# Reading a nanobody interface on a bacterial polyketide cyclase

The target is a bacterial polyketide cyclase, possibly one domain of a larger protein. The site combines strands, loops and a helix, and offers both hydrophobic and acidic side chains. Every structure and outcome here comes from computation, not from experiment.

Target sequence: MMQVQHVSRYIHRSPSEVQAFAANPANLPQWAAGLAGSEVTRDGERWLATAPFGRVSIRFCADNPFGVMDHDVELEDGTLFHNPMRVVPNGEGSELTFTLFRQADMSDEQFAADRQAVENDLETLKALLEGPAATSES

Starting nanobody: QVQLVESGGGLVQAGGSLRLSCAASGSILSFGAMGWYRQAPGKERELVAAIRISNGRTYYADSVKGRFTISRDNAKNTVYLQMNSLKPEDTAVYYCAARGVRNLPAYWGQGTQVTVSS

This is the structural model for those sequences.
């Protein structure tokens, strides 16, 4: 059993708008700071986020109408992260939830830093989606 | 905000050894991993060796396995690369890097030149 935290944000956009943006791997560098500056390209059933200093591979769950945006990220050293993400209706907007799992070898300092990074990423995503004309890449 | 400073590069004859050091300006305990990348002229930067901060597990590129050893000293916030049996093809600028637990490397040193003459 892994320690878990759920991180969420209200986004004043429809669930379908949130899912369309956040489930598109090409948009990840705009809001996931750990992928900032990378170029995202399709490679078969996966996506590669490539920068001059490294690359990661990304697999998203199948397209769906249920607000499921689960994805796996594999780092160059083979470390694999499963990132469950969900969007559901909340009033006239949406509630977006990220489930953060503590890897078995994470220290308290690492887990706290990882949670803070996810908090910041979701705030960036909220700001992008709620700001003037978010760029569609779908 | 953490700054990384490499040292220990230089000119060495083939078959020789060098030890690179990377000193962090602050605690490394929140990082997921630290490691060494290298870039030869006209080539892409490649991962050479990495060490996971939580448990000390190491990774090595195939081209350096058995010759290079990465280690760390958490109390000094320093990571080392011991390079033995150096070959001319090891000539490159060597960069220290650090990443969070789920990120691409986000913190980079300035690089230190390693030149291996035949």
């Amino acid at each position: 059993m892994m320690q878990v935290q759920h991180v969420s944000r209200y986004i004043h956009r429809s669930p379908s708008e949130v899912q369309a943006f956040a489930a598109n791997p090409a948009n990840l560098p705009q809001w996931a700071a750990g992928l900032a500056g990378s170029e995202v390209t399709r490679d078969g059933e996966r996506w590669l986020a490539t920068a001059p200093f490294g690359r990661v591979s990304i697999r998203f769950c199948a397209d769906n109408p249920f607000g499921v945006m689960d994805h796996d990220v594999e780092l160059e050293d083979g470390t694999l992260f499963h990132n469950p993400m969900r969007v559901v209706p909340n009033g006239e907007g949406s509630e977006l939830t990220f489930t953060l799992f503590r890897q078995a070898d994470m220290s308290d300092e690492q887990f706290a830093a990882d949670r803070q990074a996810v908090e910041n990423d979701l705030e960036t995503l909220k700001a992008l989606l709620e700001g003037p004309a978010a760029t569609s890449e779908s | 905000q953490v700054q990384l400073v490499e040292s220990g590069g230089g000119l060495v004859q083939a078959g020789g050894s060098l030890r690179l050091s990377c000193a962090a300006s602050g605690s490394i305990l929140s990082f997921g991993a630290m490691g060494w990348y290298r870039q030869a002229p006209g080539k892409e930067r490649e991962l050479v060796a990495a060490i996971r901060i939580s448990n000390g597990r190491t990774y090595y590129a195939d081209s350096v396995k058995g010759r290079f050893t990465i280690s760390r000293d958490n109390a000094k916030n320093t990571v080392y690369l011991q390079m033995n049996s150096l070959k001319p093809e090891d000539t490159a600028v060597y960069y220290c890097a650090a990443r969070g637990v789920r990120n691409l490397p986000a913190y980079w040193g300035q690089g230190t030149q390693v030149t291996v003459s035949s």

Numbering runs sequentially along each chain, with no antibody scheme. The binder's third complementarity-determining region (CDR3) stretches between target Gly34 and Asp114. CDR1 meets target Glu109 and Gln110, CDR2 meets target Thr79 and Asp105, and the framework lies against target Phe53. All mutations are in the binder, and each mutant is compared with its parent, the best design so far.

## 1. Arg99Lys and Leu104Ile

Both mutations fall in CDR3. Arg99 only brushes target Leu75. Leu104 rests against target Leu35, Phe53 and Gly54 and forms a backbone hydrogen bond with target Gly34.

The pair is predicted to reduce affinity, so the parent stays. The mutant has no reliable placement on the target. Isoleucine branches closer to the backbone than leucine and may fit poorly, but lysine could also be responsible.

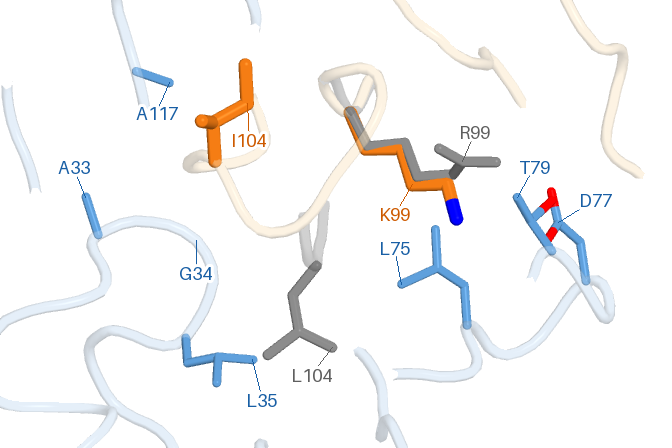
Arg99Lys and Leu104Ile laid onto the parent's pose near target Gly34, Leu35 and Leu75, with old side chains gray, new ones orange and target residues blue. The close-ups each come from a single predicted structure, whose polar contacts are dashed; the discussion ignores those that don't recur across predictions.

## 2. Phe31Tyr and Arg102Lys

In CDR1, Phe31 makes a backbone hydrogen bond to target Gln110. In CDR3, Arg102 lies against target Phe81, hydrogen-bonds to target Asn83 and forms a salt bridge with target Asp114.

This mutant is expected to bind more weakly than the parent, and its position is uncertain. Lysine keeps the charge but lacks the flat guanidinium group that can serve several partners at once. That is a plausible cost, though the tyrosine's effect cannot be separated.

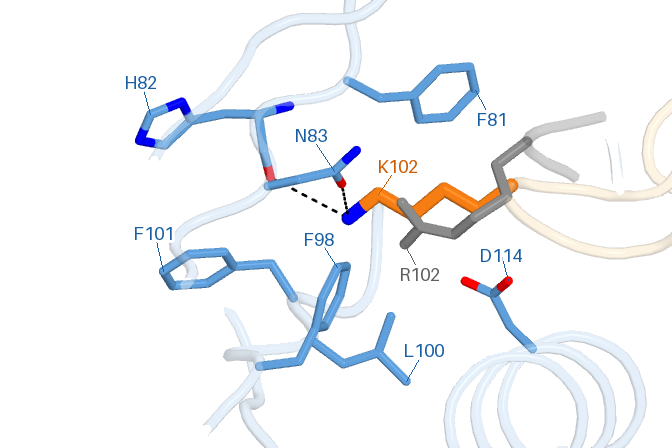
Arg102Lys beside target Phe81, Asn83 and Asp114.

## 3. Val101Ala and Leu104Ile

Val101, in CDR3, nestles among target Phe81, Met106, Gln110 and Asp114. Leu104 holds the stretch around target Gly34.

Introduced into the parent, these mutations produce a predicted loss of binding, and no dependable arrangement emerges. Alanine may leave a gap where valine sat. Leu104Ile has now appeared in two weaker mutants, but never alone.

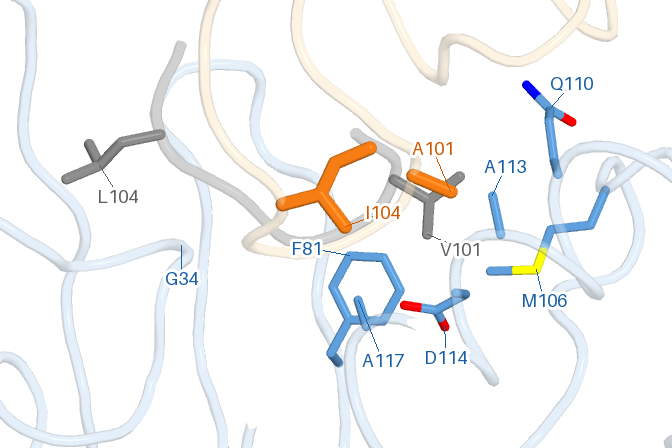
Val101Ala and Leu104Ile laid onto the parent's pose near target Gly34, Phe81, Met106 and Gln110.

## 4. Gly32Tyr

Gly32, in CDR1, has no side chain and only grazes target Gln110.

Against the parent, the computed result is about equivalent, and the mutation is not kept. Tyrosine makes glancing contact with target Thr79, Phe81 and Gln110. The binder shifts, bringing its Ala106 against target Phe53 while its Leu104 loses target Gly34, Leu35 and Gly54. The added bulk seems merely to trade contacts.

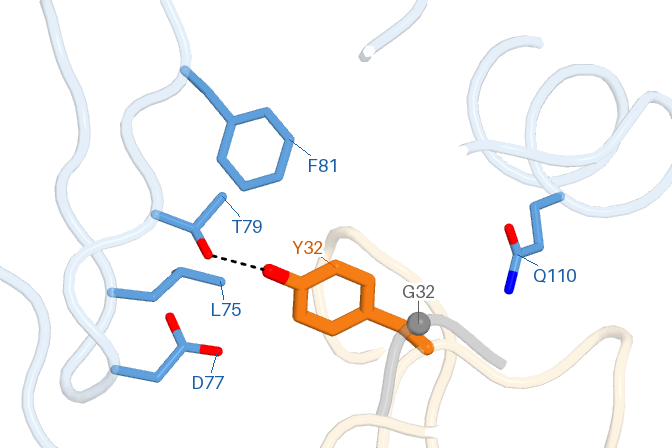
Gly32Tyr near target Thr79, Phe81 and Gln110.

## 5. Leu29Ser and Asn103Thr

Leu29, in CDR1, skims target Ser107, Glu109 and Gln110. Asn103, in CDR3, sits against target Gly34.

In this model, the pair appears to leave the nanobody better at binding, and both mutations carry forward. Ser29 hydrogen-bonds to target Glu109, while Thr103 preserves the old contact. Binder Leu47 gains target Glu76 and Asp77, binder Asn55 settles against target Asp105, and binder Val101 loses target Met106. A hydroxyl probably suits this polar patch better than leucine does, although neither mutation is isolated.

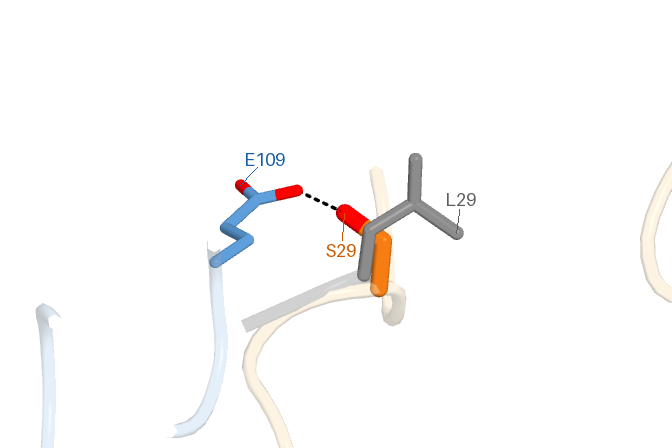
Leu29Ser beside target Glu109.

## 6. Asn55Ser

Asn55, in CDR2, lies against target Asp105 and hydrogen-bonds to it.

This mutant is predicted to come out ahead, and it becomes the parent. Serine keeps both interactions, and binder Arg52 picks up a salt bridge to the same aspartate, as it had at the start. The shorter side chain may leave the arginine more room to approach.

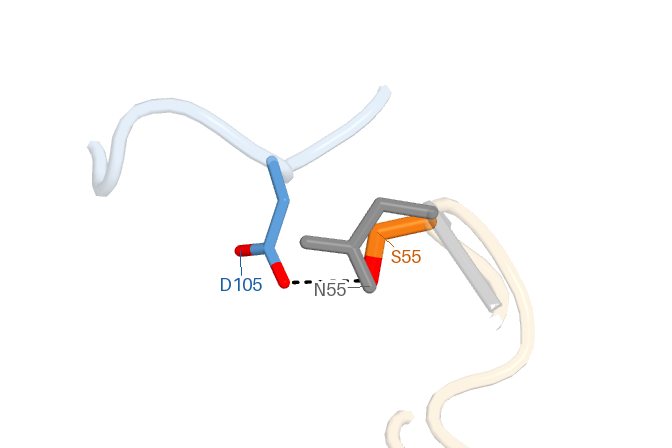
Asn55Ser beside target Asp105.

## 7. Pro105Ile

Pro105, in CDR3, lightly touches target Phe53 and Gly54.

The mutation is predicted to be affinity-reducing and is dropped. The binder repositions, leaving isoleucine loosely near target Ala33 and Gly34. Binder Tyr37, Ala97 and Arg99 make new contacts with target Phe53, but binder Arg45 loses that residue and Tyr37 loses target Glu76. Proline restricts the backbone, so its value may lie in shaping the loop.

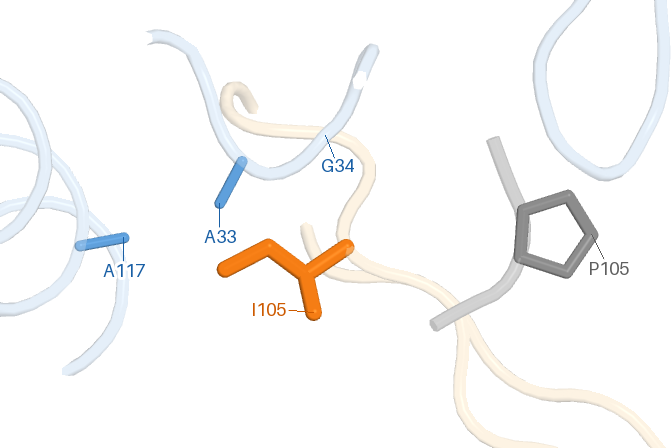
Pro105Ile near target Ala33 and Gly34, with the parent laid onto the new pose.

## 8. Ala33Val and Arg99Met

Binder Ala33, in CDR1, has only marginal contact with target Asp77. Arg99 now lies along target Leu75, forms a salt bridge with target Asp77 and hydrogen-bonds to target Thr79.

This mutant is modelled as binding far more weakly than the parent, with no trustworthy placement. Methionine is long but uncharged and cannot replace arginine's polar interactions. It is the likelier cause, though valine is not excluded.

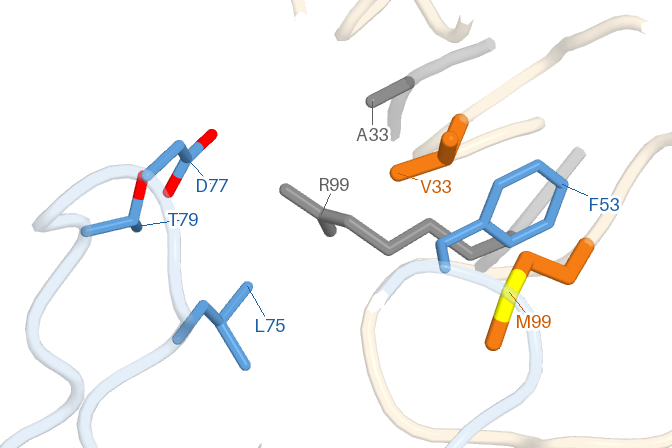
Ala33Val and Arg99Met near target Leu75, Asp77 and Thr79.

## 9. Arg99Met and Pro105Ile

Within CDR3, Arg99 engages target Leu75, Asp77 and Thr79, while Pro105 sits at the edge of target Phe53 and Gly54.

Together the mutations produce a large predicted loss of binding, and the complex cannot be modelled with confidence. Pro105Ile alone was milder, which suggests that removing the arginine adds a cost.

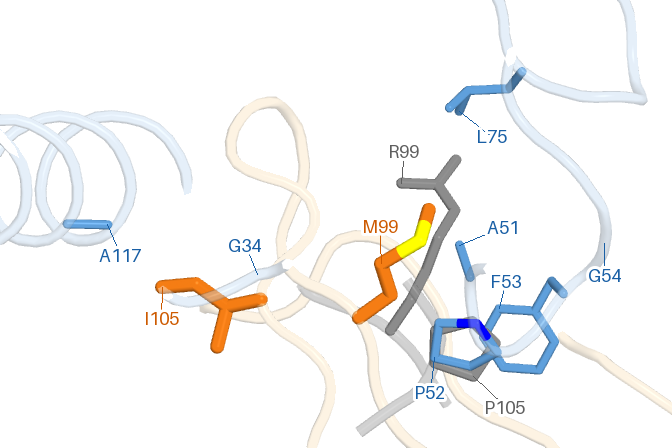
Arg99Met and Pro105Ile near target Phe53, Gly54 and Leu75.

## 10. Ala33Val and Ala98Leu

Binder Ala33 just reaches target Asp77, and Ala98, in CDR3, has no consistent contact with the target.

The computed comparison favors the mutant, which becomes the parent. Neither larger side chain gains a target contact. Binder Ser54 adds a hydrogen bond to target Gln110, while binder Val101 loses target Phe81. The pair may support the loops from within, but the contacts do not establish why it helps. Valine's tolerance here points further toward Arg99Met as the problem in mutant 8.

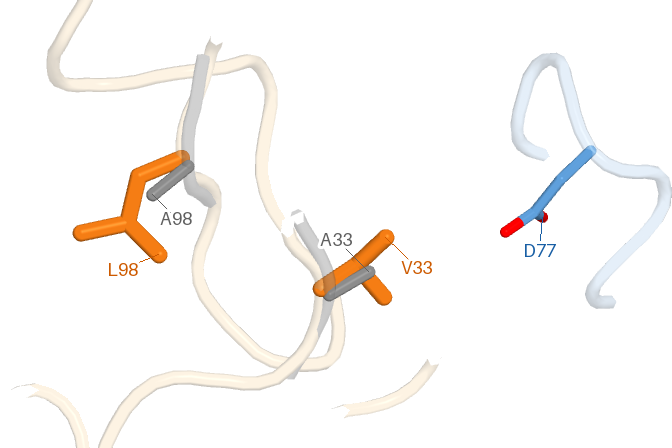
Ala33Val and Ala98Leu near target Asp77.

## 11. Pro105Ile

In the new parent, Pro105 rests directly against target Phe53.

In this model, the mutation appears to leave the nanobody worse at binding. Isoleucine only grazes target Gly34. Binder Val101 recovers target Phe81, but binder Leu104 loses target Leu35 and Val56. The effect on its neighbor fits the idea that proline organizes the loop.

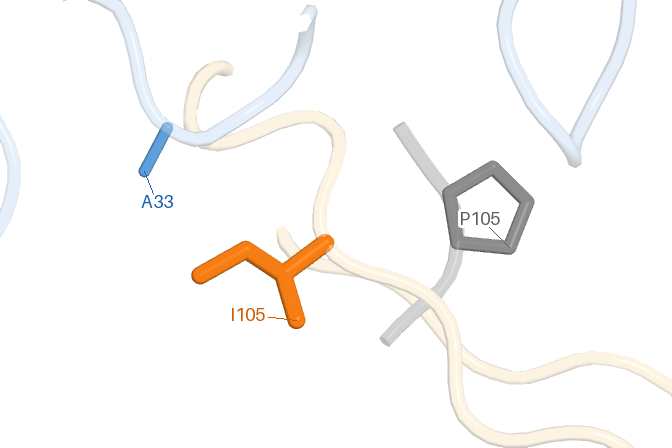
Pro105Ile near target Ala33, with the parent laid onto the new pose.

## 12. Arg99Met

Arg99 runs along target Leu75 and pairs its charge with target Asp77.

This mutant is expected to fall behind the parent. Methionine finds no lasting partner, and binder Tyr37 and Leu47 lose interactions with target Glu76. Binder Arg52 takes over a salt bridge to target Asp77, but this and other new contacts apparently do not compensate. With the mutation isolated, the case for arginine here is stronger.

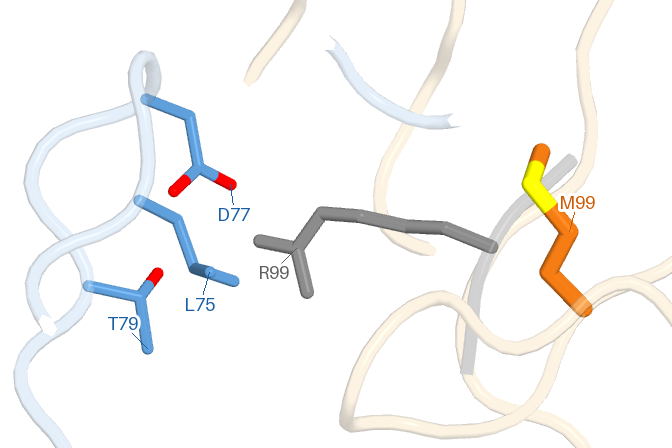
Arg99Met near target Leu75, Asp77 and Thr79.

## 13. Phe31Trp

Phe31 contacts the target through its backbone hydrogen bond to Gln110.

The mutation is predicted to reduce affinity sharply. That bond survives, yet binder Val101 loses target Gln110 and Asp114, and binder Tyr37 loses its hydrogen bond to target Glu76. The larger ring may disturb the binder's own loop packing, a reading that also fits the weaker mutant containing Phe31Tyr.

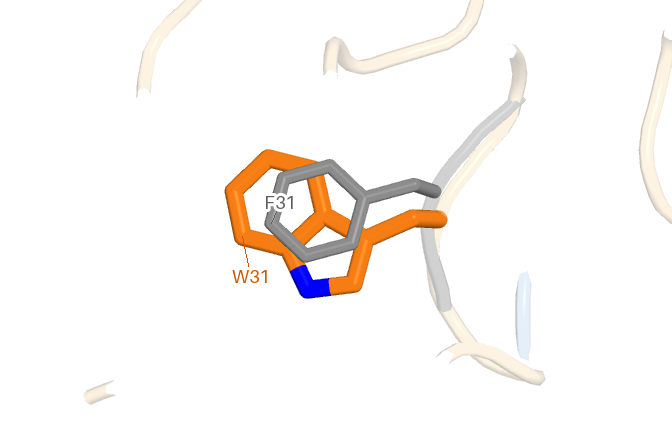
Phe31Trp, with no target residue close enough to be drawn.

## 14. Ser29His and Leu104Phe

Ser29 hydrogen-bonds to target Glu109. Leu104 keeps its backbone bond with target Gly34 and lies against target Leu35, Gly54, Arg55 and Val56.

This mutant is computed to bind more weakly than the parent. Phenylalanine retains leucine's contacts and adds target Ser38, Ala51 and Phe53. Histidine, however, loses serine's hydrogen bond, and binder Tyr37 again loses its bond to target Glu76. Either mutation could be responsible; wider contact does not guarantee a better design.

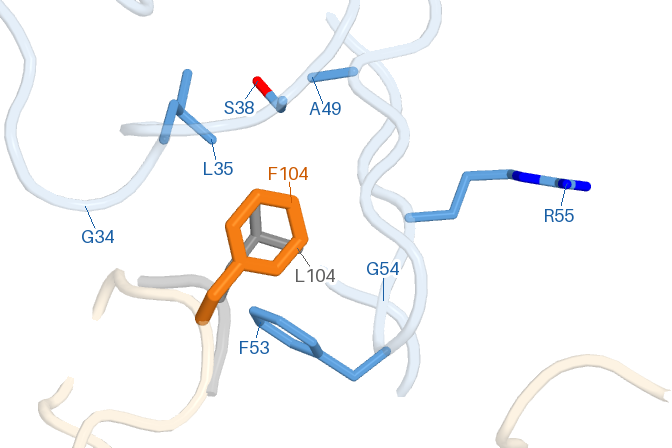
Leu104Phe among target Gly34, Leu35, Ser38 and Phe53.

## 15. Ser54Gly and Pro105Ile

Ser54, in CDR2, hydrogen-bonds to target Gln110 and the backbone of target Asp105. Pro105 leans on target Phe53.

The pair produces a predicted loss of binding. Glycine, lacking the hydroxyl, holds no stable contact. Isoleucine meets target Pro52 and Phe53, but binder Leu104 loses target Gly34 and Leu35. Since Pro105Ile is unfavorable alone, glycine's share is unknown.

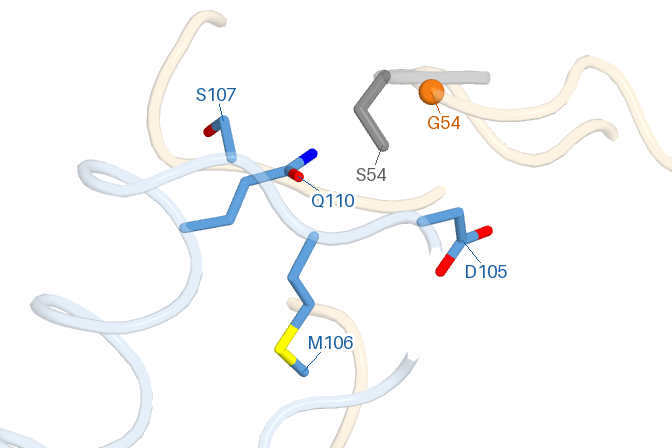
Ser54Gly near target Asp105 and Gln110.

## 16. Arg57His and Leu104Tyr

Arg57, in CDR2, forms a salt bridge with target Asp105. Leu104 sits between target Leu35 and Val56, its backbone bonded to target Gly34.

The prediction ranks this mutant below the parent. Histidine, shorter and usually neutral, loses the salt bridge. Tyrosine gives up leucine's contacts, including the backbone bond, and lies against target Ala33 instead. Either loss could explain the result.

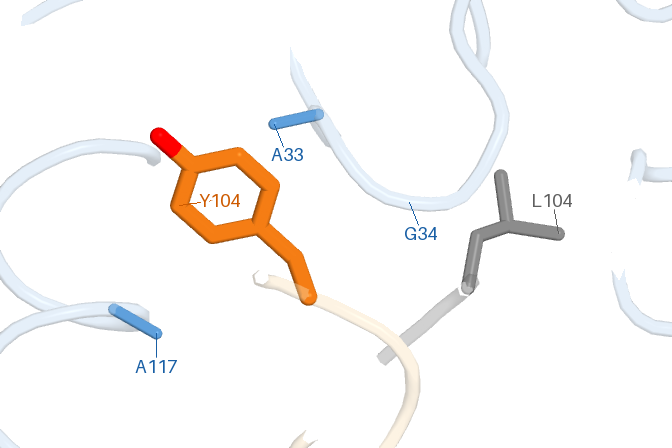
Leu104Tyr near target Ala33 and Gly34, with the parent laid onto the new pose.

## What this target wants from a binder

The best design is mutant 10, carrying Leu29Ser, Ala33Val, Asn55Ser, Ala98Leu and Asn103Thr. It is predicted to bind far better than the start, with a confidently modelled interface.

Final nanobody: QVQLVESGGGLVQAGGSLRLSCAASGSISSFGVMGWYRQAPGKERELVAAIRISSGRTYYADSVKGRFTISRDNAKNTVYLQMNSLKPEDTAVYYCALRGVRTLPAYWGQGTQVTVSS

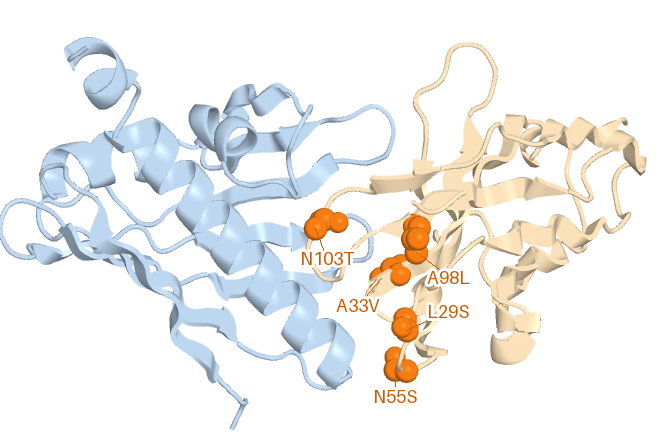
The final complex, with the target pale blue, the binder pale orange and side chains that differ from the start as orange spheres.

The predictions favor arginines and small hydrogen-bond donors opposite the target's acids. Binder Arg99 pairs with target Asp77, Arg102 with target Asp114, and Arg52 and Arg57 with target Asp105. Binder Ser29 reaches target Glu109, while Ser54 and Ser55 engage target Asp105. Of these, only Arg99 and Ser55 are supported by single mutations.

They also favor keeping the existing hydrophobic fit: binder Val101 against target Met106, Leu104 against target Leu35 and Val56, and Pro105 with framework Tyr37, Arg45, Tyr95 and Trp108 around target Phe53. Binder Tyr37 also hydrogen-bonds to target Glu76, a bond missing from many weaker mutants. Larger aliphatic residues at binder positions 33 and 98 are favored as a pair.

The clearest changes to avoid in the binder are tryptophan at 31, methionine at 99 and isoleucine at 105. Every replacement of Leu104 also comes with weaker predicted binding, though always alongside another mutation.